The target is an Ecp2 effector protein domain-containing protein from sordariomyceta.

Target sequence: MQFWALLTAVMATVVSAFPLEAAEDTGVTFYEHVNFAGYHYTIPSINRCWPMPQTISQKVSSVRFSRSGVSCAVFRNRSCLPPVLYAGIRETIRDLHLIGIGDEVGSVFCSGINRDDALNEEWLDGWL

Starting binder sequence: DIEKLYLLMSEPYKNGEEIFIFLLISKKGNNYLKVKAKSIDEAIEKVKKKFKGRIEDTYEDVKAWYEKQKKKQ

Folding the sequences together gives this model.
């Protein structure tokens, strides 16, 4: 029976399928142009720093939230280092120039708020 | 030991609590810390209890920044 090799290949495929954690729907999408136009980037997960893709870095003009329970801080640098450009974005904004940060975003850090999944992550003092 | 502490954001949570996201700069490197607390003072106390190398000026700057952000909202 030569199925041992097939079992190994299936196991490798299953491991590759675990990027579903990276496919978590954060519901936060940044857009190049106002009104959700142009190139866009949905952040892969919360609780981490995400630099904007170079195609939209410091061109971001709108952001869409497709669900509640997420709040974001944005930064001009690409490493989520102070100073914070704006904190507490938690809803769709069709034109970031209206709050004075159009074309300035280089990175983002989002956190879950008022979500059951966030409660399962014990919000303890510790390194992220 | 902590060399510098920044508060990046805080958001309302349930039951009068807030979620505080700190950036910690240390000799070991930089990292993020989530703290659930009912006030900035409680959040800072949790940080003080957890980490050595307390820098009192840093904690006062954090509190001042938090209060500035609350006025903007």
């Amino acid at each position: 029976m030569q199925f041992w090799a097939l079992l190994t290949a299936v196991m490798a495929t299953v491991v590759s399928a675990f990027p579903l954690e990276a496919a978590e729907d954060t519901g936060v999408t940044f857009y190049e142009h106002v009104n959700f136009a142009g190139y866009h980037y949905t952040i892969p997960s919360i609780n981490r720093c995400w630099p904007m893709p170079q195609t939209i870095s410091q061109k971001v003009s709108s952001v869409r939230f497709s669900r509640s329970g997420v709040s974001c801080a944005v930064f001009r640098n690409r490493s989520c280092l102070p100073p914070v450009l704006y904190a507490g974005i938690r809803e769709t904004i069709r034109d970031l120039h209206l709050i004075g940060i159009g074309d300035e975003v280089g990175s983002v850090f989002c956190s879950g708020i008022n979500r059951d999944d966030a409660l399962n992550e014990e919000w303890l003092d510790g390194w992220l | 030991d902590i060399e510098k502490l920044y508060l990046l954001m805080s958001e309302p949570y349930k039951n009068g609590e807030e979620i505080f996201i700190f950036l910690l700069i240390s000799k070991k490197g930089n990292n993020y810390l989530k703290v659930k607390a009912k006030s900035i003072d409680e959040a800072i106390e949790k940080v003080k209890k957890k980490f050595k190398g307390r820098i009192e000026d840093t904690y006062e700057d954090v509190k001042a920044w938090y209060e500035k952000q609350k006025k903007k909202q």

All structures and outcomes here are computed predictions, without experimental confirmation.

## Mutant 1

L24I changes a residue in the binder's second strand that has no consistent target contact. All told, the mutant is predicted to bind more strongly, and it becomes the best design so far. Ile24 and the binder's Leu33 now rest against the target's Trp123. Isoleucine's branched side chain favors strands and may help seat this ring.

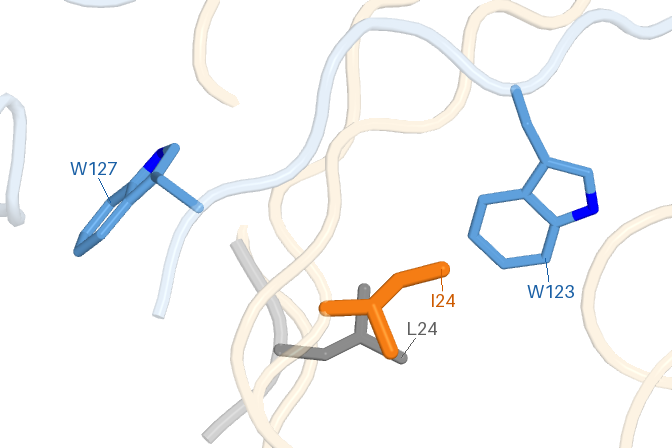
L24I near Trp123 and Trp127, with the old side chain gray, the new one orange and target residues blue. These views use one predicted model apiece and draw its polar contacts as dashes; only those that persist from model to model count as bonds in the text.

## Mutant 2

Y6L/I21N/K46Y replaces binder residues that touch the target's Pro82, Ser111 and Leu124, and Glu121, respectively. Judged against the best design so far, the predicted hold is far looser, and the changes are dropped. No reliable complex emerges. A polar asparagine beside the target's Leu124 is a plausible cause, though untested alone.

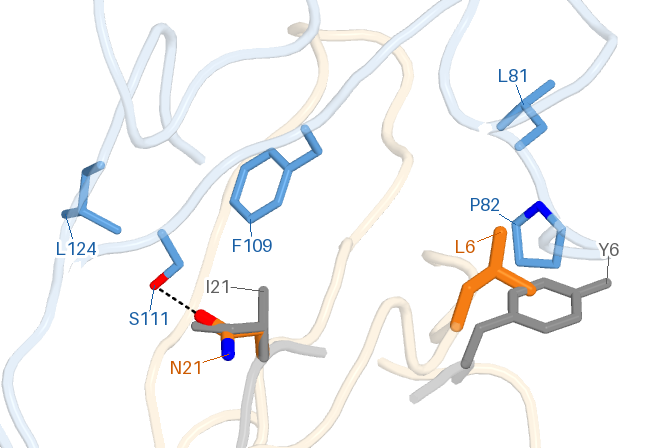
I21N and Y6L with target Pro82, Ser111 and Leu124.

## Mutant 3

In N31G/Y32W/W65E, the binder's Asn31 starts against target Trp123 and its Trp65 against target Val84, while its Tyr32 touches target Phe109 and pairs backbones with Leu124. Predicted affinity improves, and all three changes are kept. Trp32 extends the backbone hydrogen bonding to the target's Asp125, and binder residues 28 and 30 bond to its Trp127, while Gly31 and Glu65 make only glancing contact. Longer strand pairing may explain the gain, but no single change can be credited.

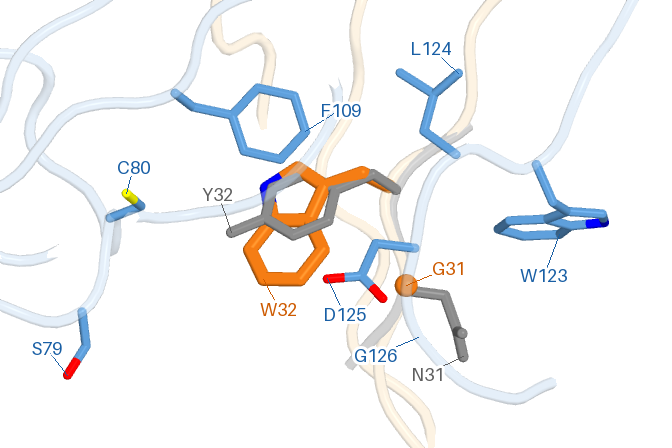
Y32W and N31G with target Phe109, Trp123, Leu124 and Asp125.

## Mutant 4

L8K alters a first-strand leucine lying against the target's Phe75 and Phe109. Bearing this change, the binder is expected to bind far less strongly, so Leu8 stays. The complex cannot be modelled with confidence, probably because burying a charge against these aromatic rings is costly.

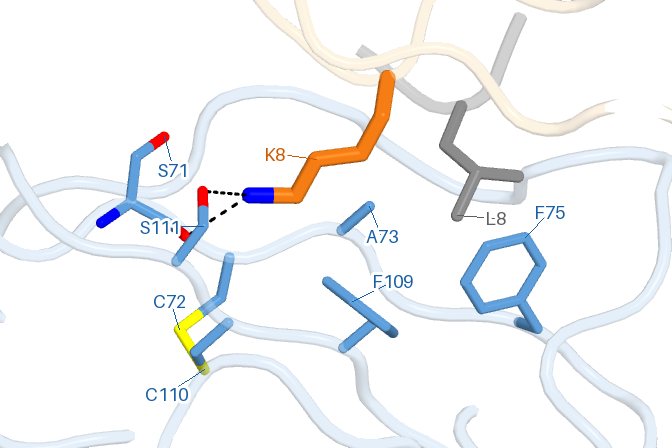
L8K with target Phe75 and Phe109.

## Mutant 5

M9Y/W32F/K34Y changes the binder's Met9, which covers target Ser71, Cys72, Ala73 and Ser111, and its Trp32, beside target Phe109. It also replaces Lys34, which hydrogen bonds to target Ser111, Gly112 and Glu122 and forms a salt bridge with Asp116. Overall, predicted binding is much weaker, and the mutant is set aside. Tyr9 gains hydrogen bonds, but Tyr34 trades the lysine's network for the target's Asn47, and backbone pairing at binder positions 32 and 34 disappears. The bulky tyrosines may displace the binder.

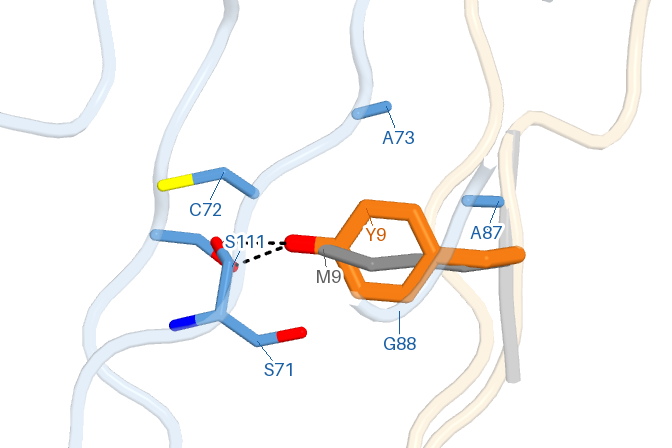
M9Y with target Ser71, Ala73, Ala87 and Ser111, the old binder overlaid on the new pose.

## Mutant 6

E11R reverses the charge of a first-strand residue that hydrogen bonds to the target's Ser71 and forms a salt bridge with its Arg90. Compared with the best design so far, the modelled hold is looser, and Glu11 is retained. Arg11 bonds to the target's Ser111 instead. The lost salt bridge, and possibly repulsion from Arg90, likely account for the decline.

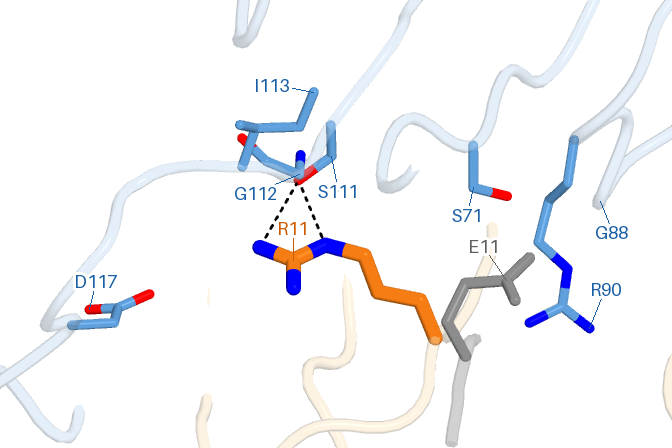
E11R with target Ser71, Arg90 and Ser111.

## Mutant 7

L7E puts an acid in place of a first-strand leucine that only grazes the target's Val84. Predicted affinity falls sharply, and the change is rejected. No dependable binding arrangement is found. So faint a contact cannot explain this; the leucine may instead support the binder's own fold.

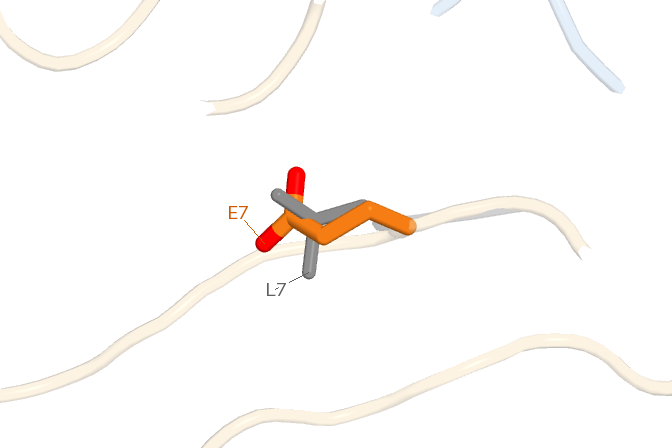
L7E overlaid on the earlier design's pose, with no target residue near enough to draw.

## Mutant 8

Y13W enlarges a first-strand ring that brushes the target's Asp116 and Asp117. With this change, the binder is predicted to bind about as strongly, so Tyr13 remains. Trp13 spreads along the target loop from Ile113 to Asp116, but the binder's Met9 loses target Ala73 and its Lys28 loses target Trp127. Gains and losses may cancel.

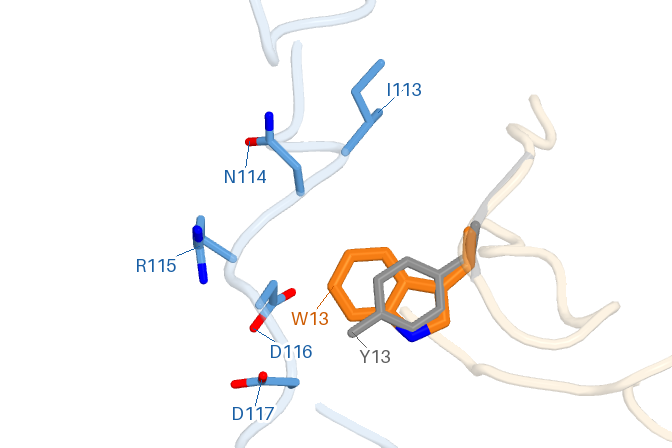
Y13W with the target loop from Ile113 to Asp117.

## Mutant 9

Y59K changes a residue in the binder's second helix with no lasting target contact. On balance, the mutant is predicted to bind more strongly and becomes the best design so far. Lys59 also stays clear of the target, and the contacts do not explain the gain.

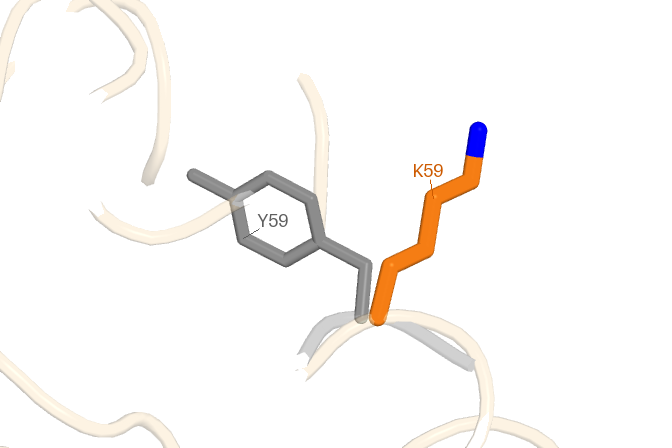
Y59K, with no target residue near enough to draw.

## Mutant 10

W32F shrinks the third-strand ring that meets the target's Cys49, Phe109 and Asp125. Against the best design so far, the predicted hold is neither firmer nor looser, and Trp32 stays. Phe32 loses the target's Cys49 but keeps Phe109 and the backbone pairing. A smaller ring seems sufficient, which points to the tyrosines as the trouble in mutant 5.

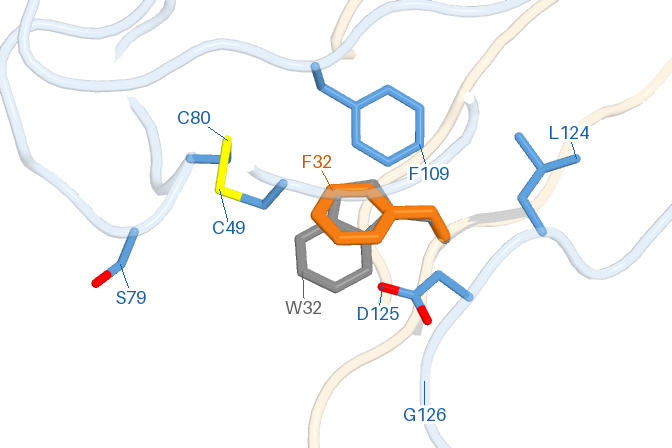
W32F with target Cys49, Phe109, Leu124 and Asp125.

## Mutant 11

N30Y/K34H/Q69L replaces the binder's Asn30, paired by its backbone with target Trp127; Lys34, bonded to target Ser111, Gly112 and Glu122; and Gln69, against target Ala87. Computed affinity drops steeply, and none is kept. The binder finds no trustworthy placement. Histidine may be too short to reproduce the lysine's side-chain bonds, although the other changes could contribute.

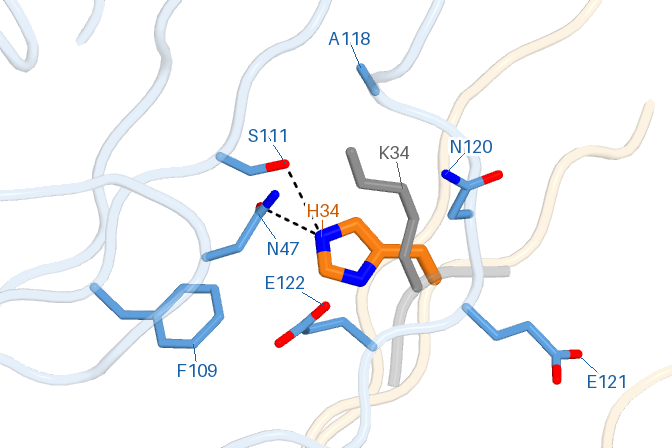
K34H with target Phe109, Ser111 and Glu122.

## Mutant 12

E11D/Y13M/K46L changes the binder's Glu11, bonded to target Ser71 and Arg90; Tyr13, bonded to the backbone of target Arg115; and Lys46, which skims target Asn120 and Glu121. Carrying these changes, the binder is expected to bind with similar strength, and they are not adopted. Asp11 preserves the hydrogen bond and salt bridge, while Met13 and Leu46 touch only lightly. Charge seems to matter more than length at position 11.

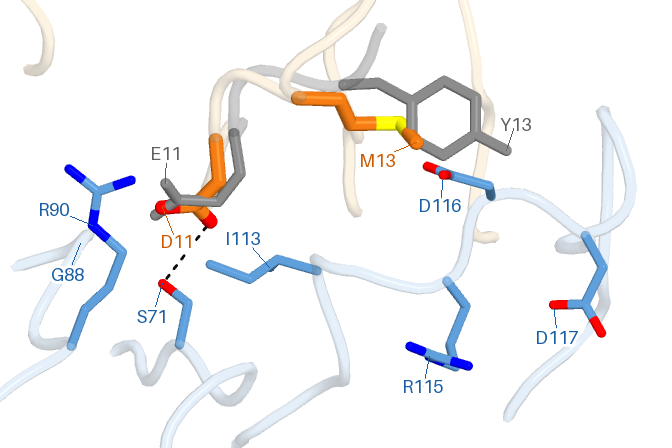
E11D and Y13M with target Ser71, Arg90 and Arg115.

## Mutant 13

P12I/E65K/K72R alters binder residues in marginal contact with the target's Ile113, Val84 and Tyr86, respectively. Altogether, predicted binding is far weaker, and the mutant is discarded. Arg72 settles against target Tyr86, Ile12 and Lys65 lack stable contacts, and the binder's Leu8 loses target Phe109. Removing the proline might reshape the first strand, but the cause is unresolved.

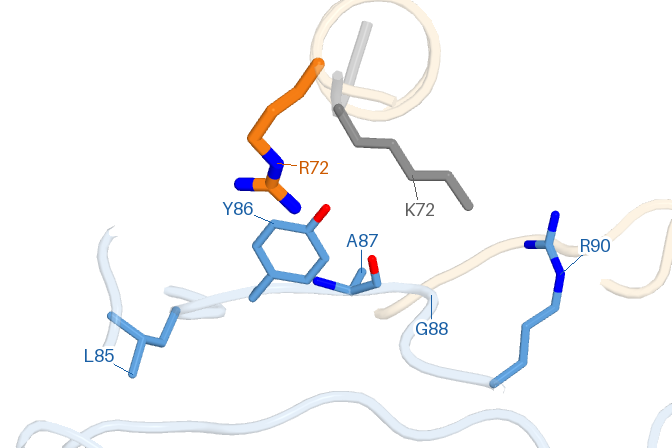
K72R with target Leu85, Tyr86 and Ala87.

## Mutant 14

G29D adds a side chain to a binder loop that just reaches the target's Trp127. Relative to the best design so far, the modelled hold is looser, and the change is left out. Asp29 merely brushes the target's Leu128. Its charge may be unwelcome near the target's Asp125 and chain end.

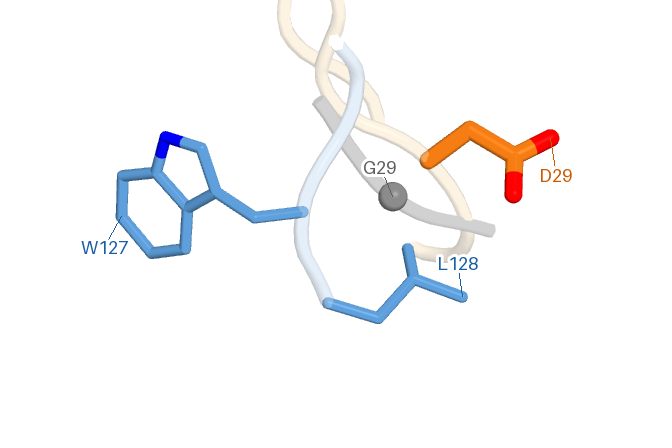
G29D with target Trp127 and Leu128.

## Mutant 15

G29N/K36L/K52G changes that same glycine, the binder's Lys36, which pairs backbones with target Asn120, and Lys52, a loop residue without regular target contact. Predicted affinity rises, making this the best design so far. Asn29 meets target Trp123, the binder's Asn30 now leans on target Trp127, Leu36 keeps the pairing, and Gly52 stays clear. Neutral asparagine may suit this loop better than aspartate, though its contribution is not isolated.

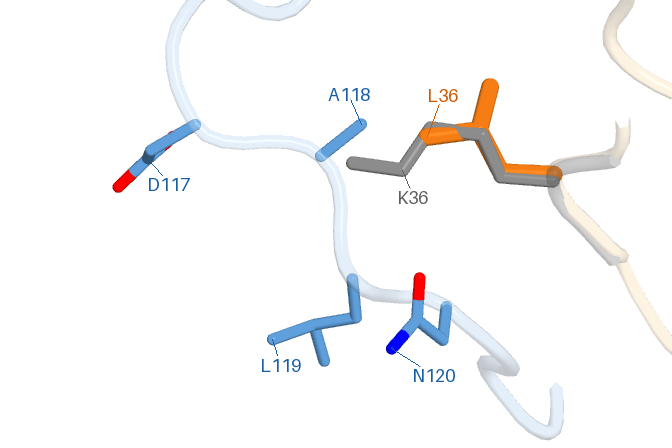
K36L with target Ala118, Leu119 and Asn120.

## Mutant 16

L23F enlarges a second-strand residue resting on the target's Pro82. With phenylalanine here, the binder is predicted to bind much less strongly, so Leu23 stays. The ring also reaches target Leu81, while the binder's Asn30 no longer rests on target Trp127. The extra bulk may disturb the neighboring strand's fit.

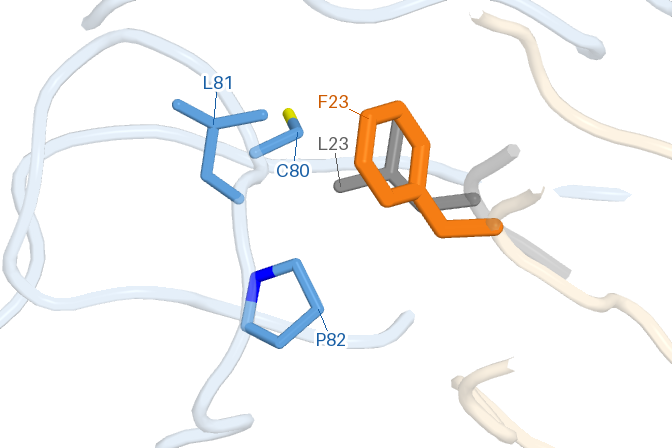
L23F with target Cys80, Leu81 and Pro82.

## Mutant 17

E11F/Y13F/N30D replaces binder residues bonded to the target's Ser71 and Arg90, Arg115, and Trp127, respectively. In sum, the mutant is expected to bind more weakly and is not retained. Both phenylalanines touch target Ile113, but all those bonds disappear, as does the one from binder Lys34 to target Ser111. Nonpolar contact apparently fails to compensate.

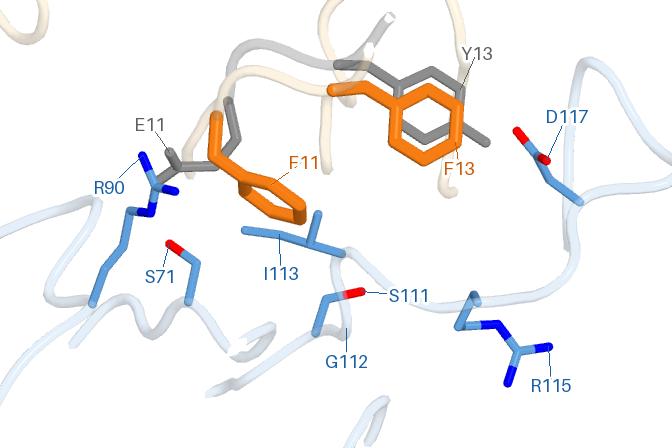
E11F and Y13F with target Ser71, Arg90, Ile113 and Arg115.

## Mutant 18

N30S/G31P/E65Q changes the binder's Asn30, paired with target Trp127, along with Gly31 and Glu65, which lightly touch target residues including Trp123 and Val84, respectively. Measured against the best design so far, the predicted hold is far looser, and the changes are dropped. Ser30 meets target Leu128 but loses the pairing, Pro31 lies against target Trp123, and Gln65 drifts clear. Proline, rigid and lacking an amide hydrogen, may distort this strand.

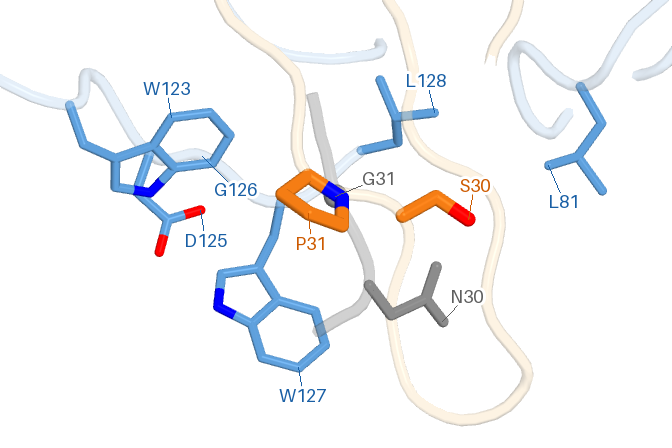
N30S and G31P with target Trp123, Trp127 and Leu128.

The best design overall is mutant 15, which carries L24I/G29N/N31G/Y32W/K36L/K52G/Y59K/W65E and is confidently modelled, with much stronger predicted binding than the start.

Final sequence: DIEKLYLLMSEPYKNGEEIFIFLIISKKNNGWLKVLAKSIDEAIEKVKKKFGGRIEDTKEDVKAEYEKQKKKQ

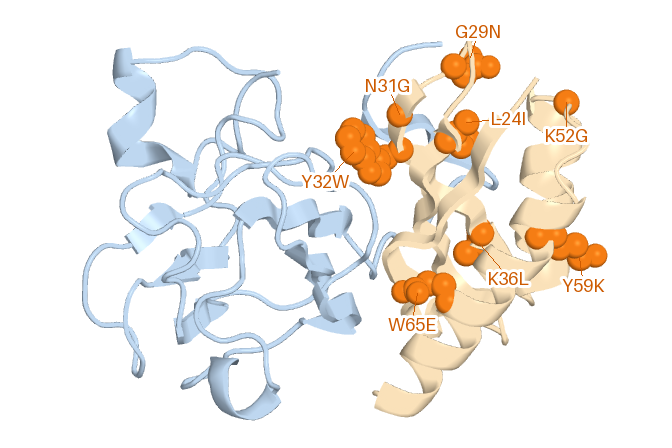
The final complex, with the target pale blue, the binder pale orange and changed side chains as orange spheres.

The predictions favor a binder whose third strand pairs with the target from Asn120 to Trp127, through the backbones of positions 30, 32, 34 and 36. Position 32 suits an aromatic ring against target Phe109, either tryptophan or phenylalanine, and position 34 appears to prefer lysine, which reaches target Ser111 and Gly112. Binder Leu8 belongs against target Phe75 and Phe109, flanked by Met9, Ile21 and Leu23, and isoleucine is favored over leucine at 24. Position 11 wants an acid facing target Arg90, whereas position 13 is more tolerant.

The predictions disfavor lysine at binder position 8, acids at 7 and 29, arginine at 11 and phenylalanine at 23. Rings at 34, asparagine at 21 and proline at 12's expense are not separately tested, nor is proline at 31, but each appears in a mutant with much weaker predicted binding and is best approached with caution.